# Reshaping a helical minibinder against an anti-sigma F factor antagonist

A glycine sits in the middle of this binding site, leaving a stretch of helical backbone exposed among serines and hydrophobic side chains. It belongs to the target, the anti-sigma F factor antagonist from Lachnospiraceae. The binder has 73 residues, arranged as two helices joined by a loop. All structures and outcomes here are computed predictions, and none has been measured in a laboratory.

Target sequence: MKTENKLEMISPMVKNSGATYRVKEHCLIVELKSDLDHHVSIQVKEHSDRIIQTENIRHVIFDFSNTSFMDSSGIGVIMGRYKQVKFTGGSLAVTGITPPVDRILKISGLYKIIQKYETIKEALNAF

Starting binder: SIVEELIEEKEEILREMRRRMQEFLDDKEEILEDGDSSEDEVLDILEELYDIWYDYSERYFRLEEEIEELLAQ

The predicted pose of the binder on its target:
């Protein structure tokens, strides 16, 4: 259909998606598939904004199980989602943290406002 | 073309966002790593970092809308 041709023109250098999204128990689960960098952080904002607008989202989980790096723009998107759920009394958690990402989250001060869990199931149980 | 120029501008916005955010974080590193820094000080720094990210993200998405409008004509 015509839409498929327009999408090809809009995104001439299509990249693999940087994350996948699912909703469970009023929690948006963002499963990162690549480094949380300046491109992925913008993708996450766009997709999570749509989901939050259409679903009753109280909590957010970022799953880093398949991610070994994050830069400062990743801090930006995490802070943005935190602010949004905190406004309605919700929480933001991270799971599957590897040592490199753990150091970045610690140095940035984000652990003062977010919680770390080993698995998505543990995070969901803690809400 | 105009669309190609806007696509290049979007990429420049993302590169500048990364640069500005990293420079800001580097400038605040001592405060963030200091165990004596208050929670309020850290939150203020995180808020400023978020404001930088948000401002660039808004500019990025405005260009996305402009490109979509041009391609829909």
């Amino acid at each position: 259909m015509k839409t498929e041709n327009k999408l090809e023109m809009i995104s001439p250098m299509v990249k693999n998606s940087g994350a996948t999204y699912r909703v469970k128990e009023h929690c948006l689960i963002v499963e990162l598939k690549s480094d949380l960098d300046h491109h992925v952080s913008i993708q996450v904002k766009e997709h999570s904004d749509r989901i939050i607008q259409t679903e009753n989202i109280r909590h957010v989980i970022f799953d880093f199980s398949n991610t070994s790096f994050m830069d400062s723009s990743g801090i930006g998107v995490i802070m943005g989602r935190y602010k949004q759920v905190k406004f309605t009394g919700g929480s933001l958690a991270v799971t599957g943290i590897t040592p490199p990402v753990d150091r970045i989250l610690k140095i940035s001060g984000l652990y003062k406002i977010i919680q770390k869990y080993e698995t998505i199931k543990e995070a969901l149980n803690a809400f | 073309s105009i669309v190609e120029e806007l696509i290049e501008e979007k990429e420049e916005i993302l590169r500048e966002m990364r640069r500005r955010m990293q420079e800001f974080l580097d400038d605040k590193e001592e405060i963030l790593e200091d165990g004596d820094s208050s929670e309020d000080e850290v939150l203020d720094i995180l808020e400023e970092l978020y404001d930088i990210w948000y401002d660039y993200s808004e500019r990025y998405f405005r260009l996305e809308e402009e490109i979509e409008e041009l391609l829909a004509q």

Each round makes one replacement in the incumbent, the best design so far, and is judged against it.

## Round 1: Ala72Glu

What does a glutamate do at the far end of the binder's second helix?

Result: The modelled interface deteriorates. Neither side chain has a lasting contact with the target. A backbone hydrogen bond between binder Gln22 and target Ser72 disappears, but the contacts do not explain how this replacement would cause that.

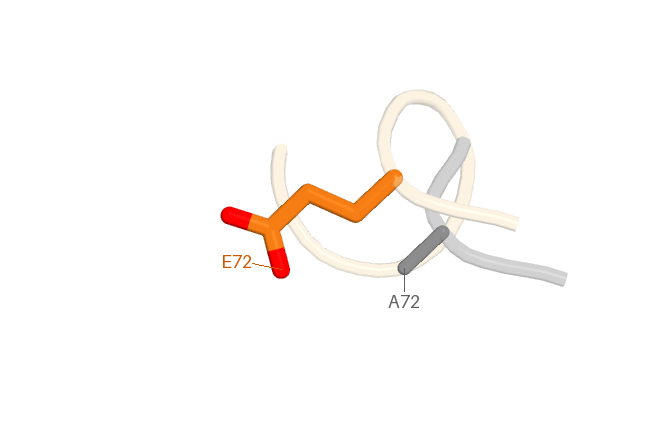
Ala72Glu, with the old binder laid onto the new pose, the old side chain gray and the new one orange; target residues, otherwise blue, are too distant to appear. These views use one predicted model apiece and draw its polar contacts as dashes; the text counts only contacts that most of the models share.

## Round 2: Arg18Asp

How does the first helix respond to a charge reversal at position 18?

Result: Predicted binding is about the same, and the incumbent stays. Arginine rests against target His38, whereas aspartate only grazes target Ser72. The first helix loses contacts with target His39 and Ile42, while the binder's loop gains backbone hydrogen bonds to target Lys112, so losses and gains may cancel.

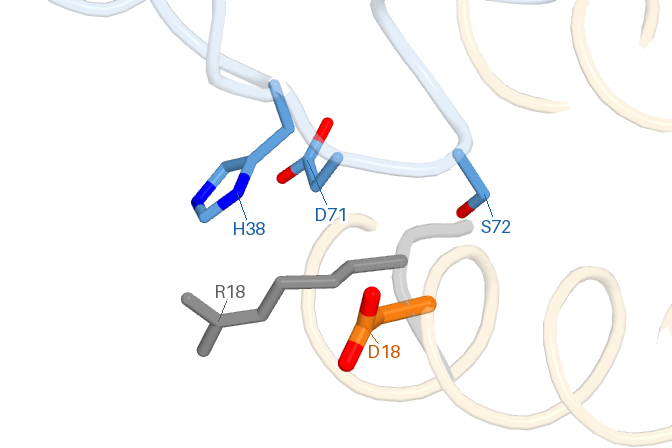
Arg18Asp with target His38, Asp71 and Ser72.

## Round 3: Val42Leu

What follows when a valine early in the second helix grows by one carbon?

Result: The variant is predicted to bind far worse. Valine fits against target Gly109 and Lys112, but with leucine the binder cannot be placed reliably. Packing against glycine means approaching the backbone closely, which probably leaves little spare room.

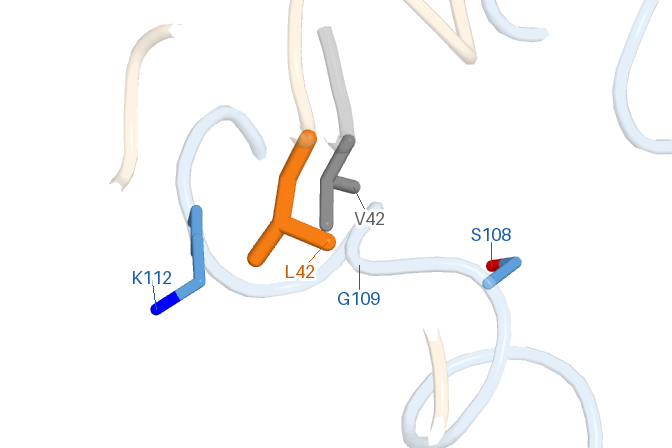
Val42Leu with target Ser108, Gly109 and Lys112.

## Round 4: Glu47Pro

What happens with a proline inside the second helix?

Result: This is expected to reduce affinity greatly. Glutamate lies against target Met79 and forms a salt bridge with target Lys83; the variant has no dependable bound arrangement. Proline removes both the charge and a backbone hydrogen bond donor, and may distort the helix.

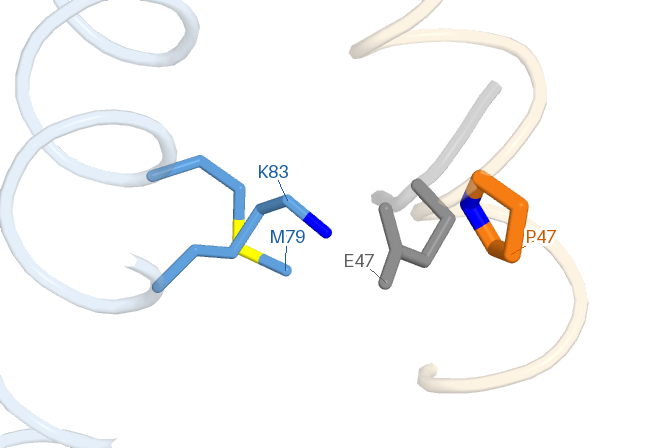
Glu47Pro, laid onto the earlier design's pose, with target Met79 and Lys83.

## Round 5: Val42Tyr

How does an aromatic ring fare at binder position 42?

Result: The modelled interface deteriorates sharply. Valine's fit against target Gly109 and Lys112 gives way to an uncertain placement. Leucine and tyrosine differ in chemistry but are both larger than valine, which suggests a size limit.

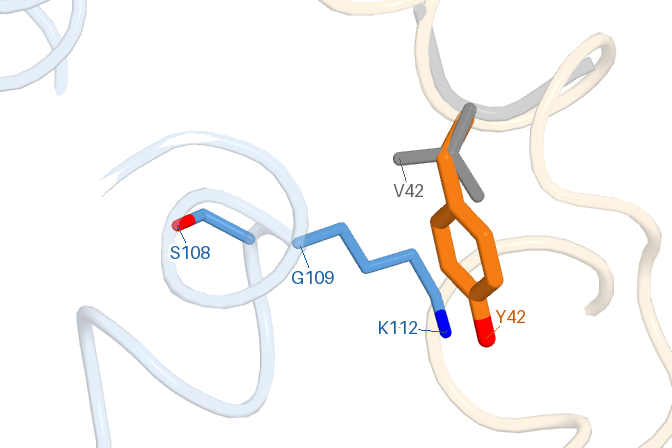
Val42Tyr with target Ser108, Gly109 and Lys112.

## Round 6: Glu33Gln

Does it matter if the glutamate ending the first helix becomes a neutral amide?

Result: The replacement is predicted to impair binding. Glutamate leans on target Ile107, which glutamine hardly reaches. The first helix also loses contacts with target His39 and Ile42, although the second gains some with target Tyr82 and Ile42. No salt bridge is lost, so why the charge should matter is unclear.

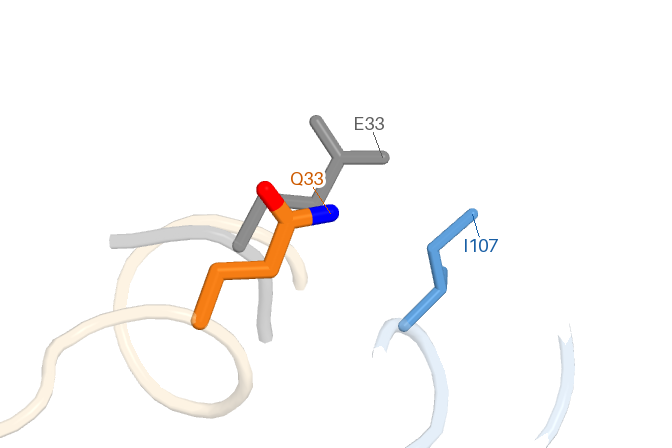
Glu33Gln beside target Ile107.

## Round 7: Tyr60Lys

What comes of exchanging a ring for a flexible, charged chain late in the second helix?

Result: Much worse binding is predicted. Tyrosine covers target Ile42, and the lysine variant finds no convincing position on the target. A broad ring probably shields this hydrophobic side chain better than a slender, charged one can.

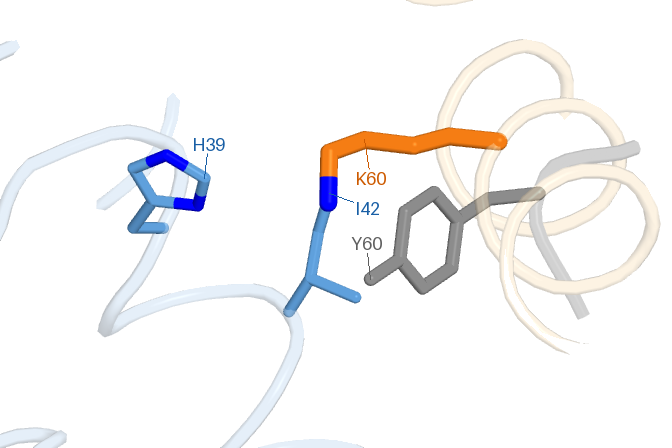
Tyr60Lys with target His39 and Ile42.

## Round 8: Trp53Gln

What if the tryptophan midway along the second helix becomes glutamine?

Result: The modelled interface improves, and this variant becomes the incumbent. Tryptophan hydrogen-bonds to target Ser41 and spreads over target Lys45, Ser73, Gly76 and Val77. Glutamine stays against Gly76, the central glycine, and hydrogen-bonds to the backbone of target Ser73 and Val77. A slim amide may suit this exposed backbone better than a bulky ring.

Elsewhere, binder Ser37 gains a backbone hydrogen bond to target Lys112, and binder Glu39 and Leu43 meet target Ile113 and Met79, respectively. Binder Met17 leaves target Ile42, and binder Glu47 gives up its salt bridge with target Lys83, which therefore seems dispensable.

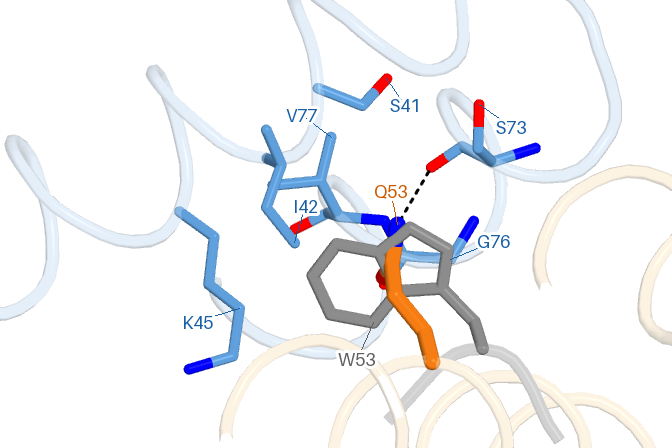
Trp53Gln with target Ser41, Lys45, Ser73, Gly76 and Val77.

## Round 9: Leu25Glu

How does an acid compare with leucine at position 25 of the first helix?

Result: It is expected to reduce affinity. Both residues touch target Ser72, but a carboxylate is probably costlier to shield from water. Contacts also shift along the second helix, where binder Tyr50 trades target Lys45 for Lys83.

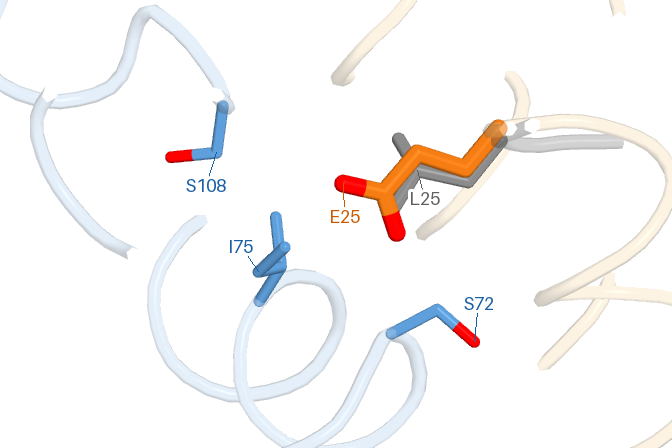
Leu25Glu with target Ser72, Ile75 and Ser108.

## Round 10: Leu49Ile

What is the effect of swapping a leucine in the second helix for its isomer?

Result: The swap is predicted to impair binding severely. Leucine sits against target Ile75, while the isoleucine variant yields no trustworthy complex. Both are hydrophobic and equal in size, so shape is the likely cause: isoleucine branches closer to the backbone.

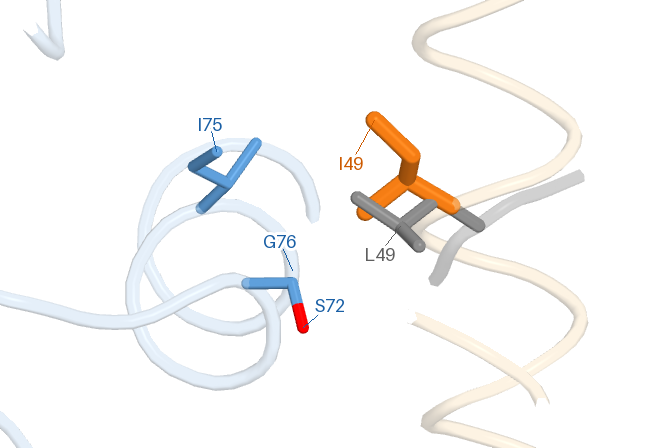
Leu49Ile with target Ser72, Ile75 and Gly76.

## Round 11: Phe61Tyr

What does an added hydroxyl do on this ring of the second helix?

Result: The design is predicted to bind worse. Tyrosine keeps phenylalanine's contacts with target Ile42 and Glu46 and adds a hydrogen bond to the backbone of that isoleucine. The contacts alone do not explain the decline; perhaps the bond fails to repay the cost of taking the hydroxyl out of water.

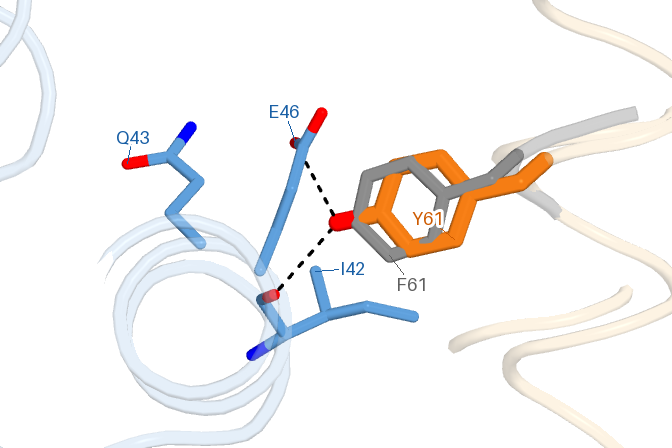
Phe61Tyr with target Ile42, Gln43 and Glu46.

## Round 12: Glu68Gln

What happens when a negative charge is removed near the binder's C-terminus?

Result: The modelled interface is essentially unchanged, and the replacement is not kept. Glutamate only brushes target Leu7, and glutamine has no persistent partner, as befits a position outside the main interface.

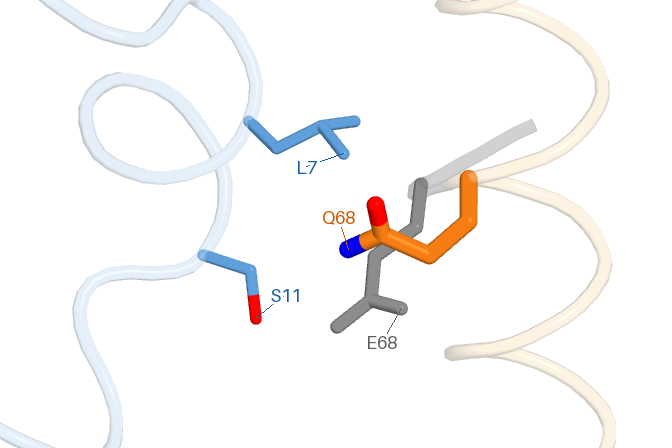
Glu68Gln with target Leu7 and Ser11.

## Round 13: Leu25Gly

What if binder position 25 has no side chain at all?

Result: A steep drop in affinity is expected. Leucine's packing against target Ser72 is removed, and the binder's placement becomes uncertain. Glycine may both leave a gap and loosen the helix, which would fit the milder setback with glutamate, a residue that keeps the contact.

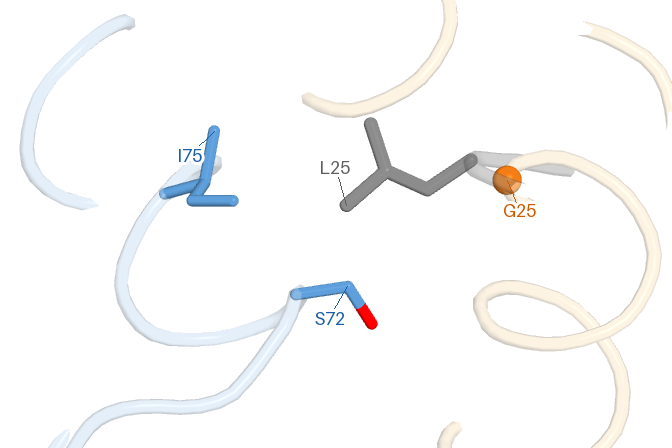
Leu25Gly with target Ser72 and Ile75.

## Round 14: Leu32His

How does histidine serve in place of leucine near the end of the first helix?

Result: The modelled interface deteriorates greatly. Leucine nestles against target Ser108, while the variant's complex is too uncertain to interpret. A flat, polar ring may be a poor fit for a space that an aliphatic side chain fills.

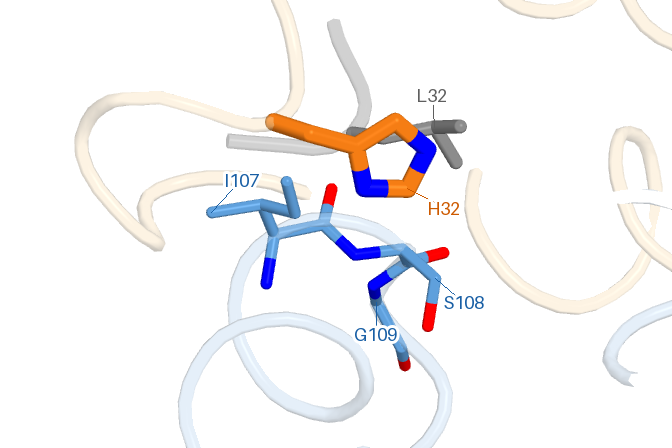
Leu32His, laid onto the earlier design's pose, with target Ile107, Ser108 and Gly109.

## Round 15: Ser57Asp

What follows when a serine in the second helix becomes aspartate?

Result: The variant is predicted to bind much worse. Both side chains lie against target Ile42 and Lys45, and aspartate forms no salt bridge with the lysine. Binder Arg18, Gln22 and Tyr50 lose their respective contacts with target His38, Ser72 and Lys45, though binder Leu14 gains one with His38. An unpaired charge beside the isoleucine may unsettle the wider fit.

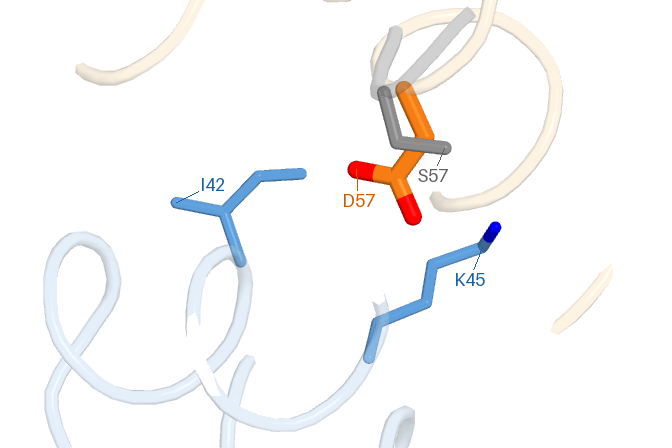
Ser57Asp with target Ile42 and Lys45.

## Round 16: Leu14Gln

How does a polar amide fare at position 14 of the first helix?

Result: It is expected to reduce affinity sharply. Leucine contacts target His39 and Ile42, and with glutamine no reliable docking emerges. As with Tyr60Lys, the loss of nonpolar cover for target Ile42 is a plausible cause.

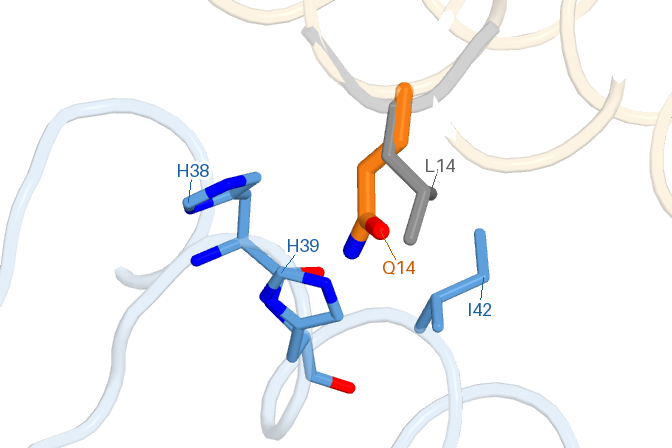
Leu14Gln, laid onto the earlier design's pose, with target His38, His39 and Ile42.

## Round 17: Arg18Phe

What does an aromatic side chain do at binder position 18?

Result: The modelled interface deteriorates. Phenylalanine keeps arginine's contact with target His38 and also reaches target Asp71. However, binder Met17 leaves that histidine, and binder Gln22 loses its backbone hydrogen bond to target Ser72. Since aspartate is tolerated in the starting design, this position may prefer a polar residue of either charge.

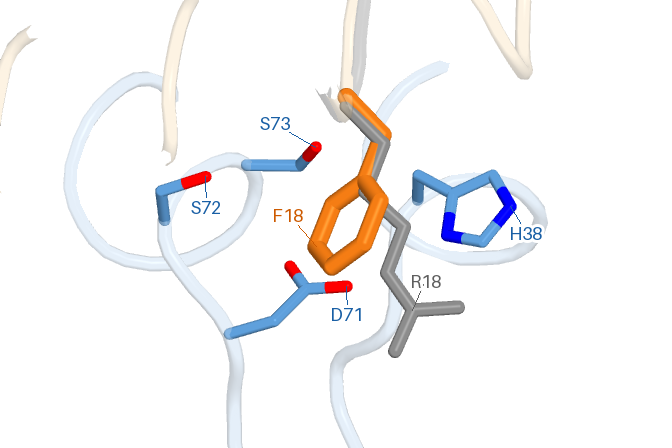
Arg18Phe with target His38, Asp71, Ser72 and Ser73.

## Round 18: Leu43Arg

What comes of putting arginine in place of a leucine early in the second helix?

Result: The replacement is predicted to improve binding and joins the incumbent. Leucine touches target Met79, Tyr82 and Ile113, and arginine retains the tyrosine and isoleucine. Its long chain may supply the packing while its charged tip stays in water.

Binder Asp34 gains a backbone hydrogen bond to target Lys112, and binder Tyr50 gains a hydrogen bond to target Arg81. These may outweigh the packing lost between binder Glu39 and target Ile113, and between binder Glu47 and Tyr50 and target Met79.

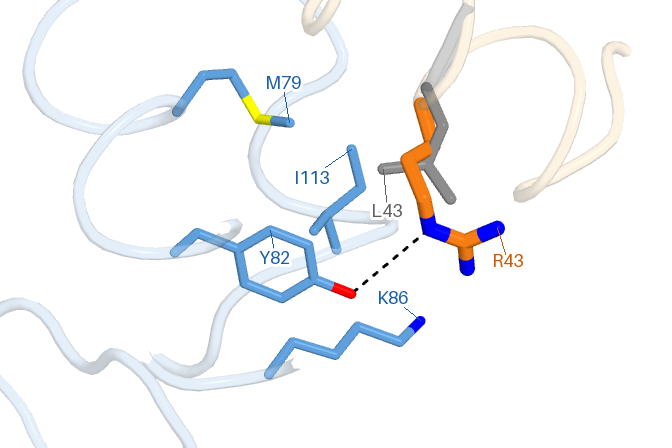
Leu43Arg with target Met79, Tyr82, Lys86 and Ile113.

## The design with Trp53Gln and Leu43Arg

The best design overall carries these two replacements and is predicted to bind far better than the start.

Final binder: SIVEELIEEKEEILREMRRRMQEFLDDKEEILEDGDSSEDEVRDILEELYDIQYDYSERYFRLEEEIEELLAQ

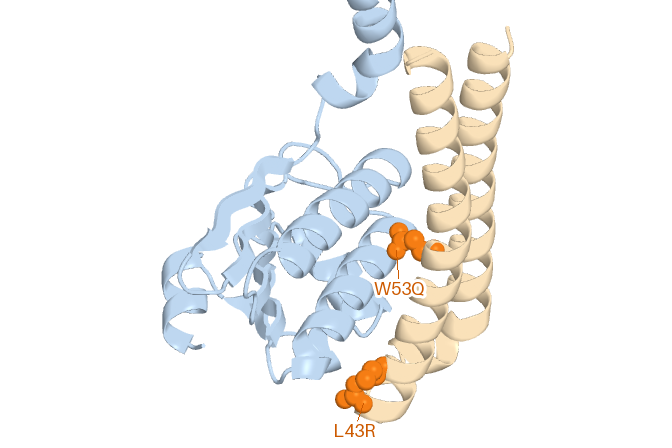
The final complex, with the target pale blue, the binder pale orange and the side chains from Trp53Gln and Leu43Arg as orange spheres.

## What does this target want from a binder?

At the centre, the predictions favor glutamine over tryptophan at binder position 53, where it bonds to the backbone around target Gly76. They also favor arginine over leucine at binder position 43, beside target Tyr82 and Ile113, with the binder's loop hydrogen-bonded to target Lys112.

Much of the remaining modelled interface rests on closely fitted packing. Binder Leu14, Tyr60 and Phe61 give target Ile42 a largely nonpolar cover, with the small, neutral binder Ser57 alongside. Binder Leu25, Leu32 and Leu49 supply aliphatic surfaces for target Ser72, Ser108 and Ile75, respectively, and the compact binder Val42 suits target Gly109.

In the binder, the predictions argue against extra bulk at 42, proline at 47, isoleucine at 49, glycine at 25, charge at 25, 57 or 60, and polar substitutes at 14 or 32. They also disfavor tyrosine at 61 and phenylalanine at 18, where a new contact comes with worse predicted binding.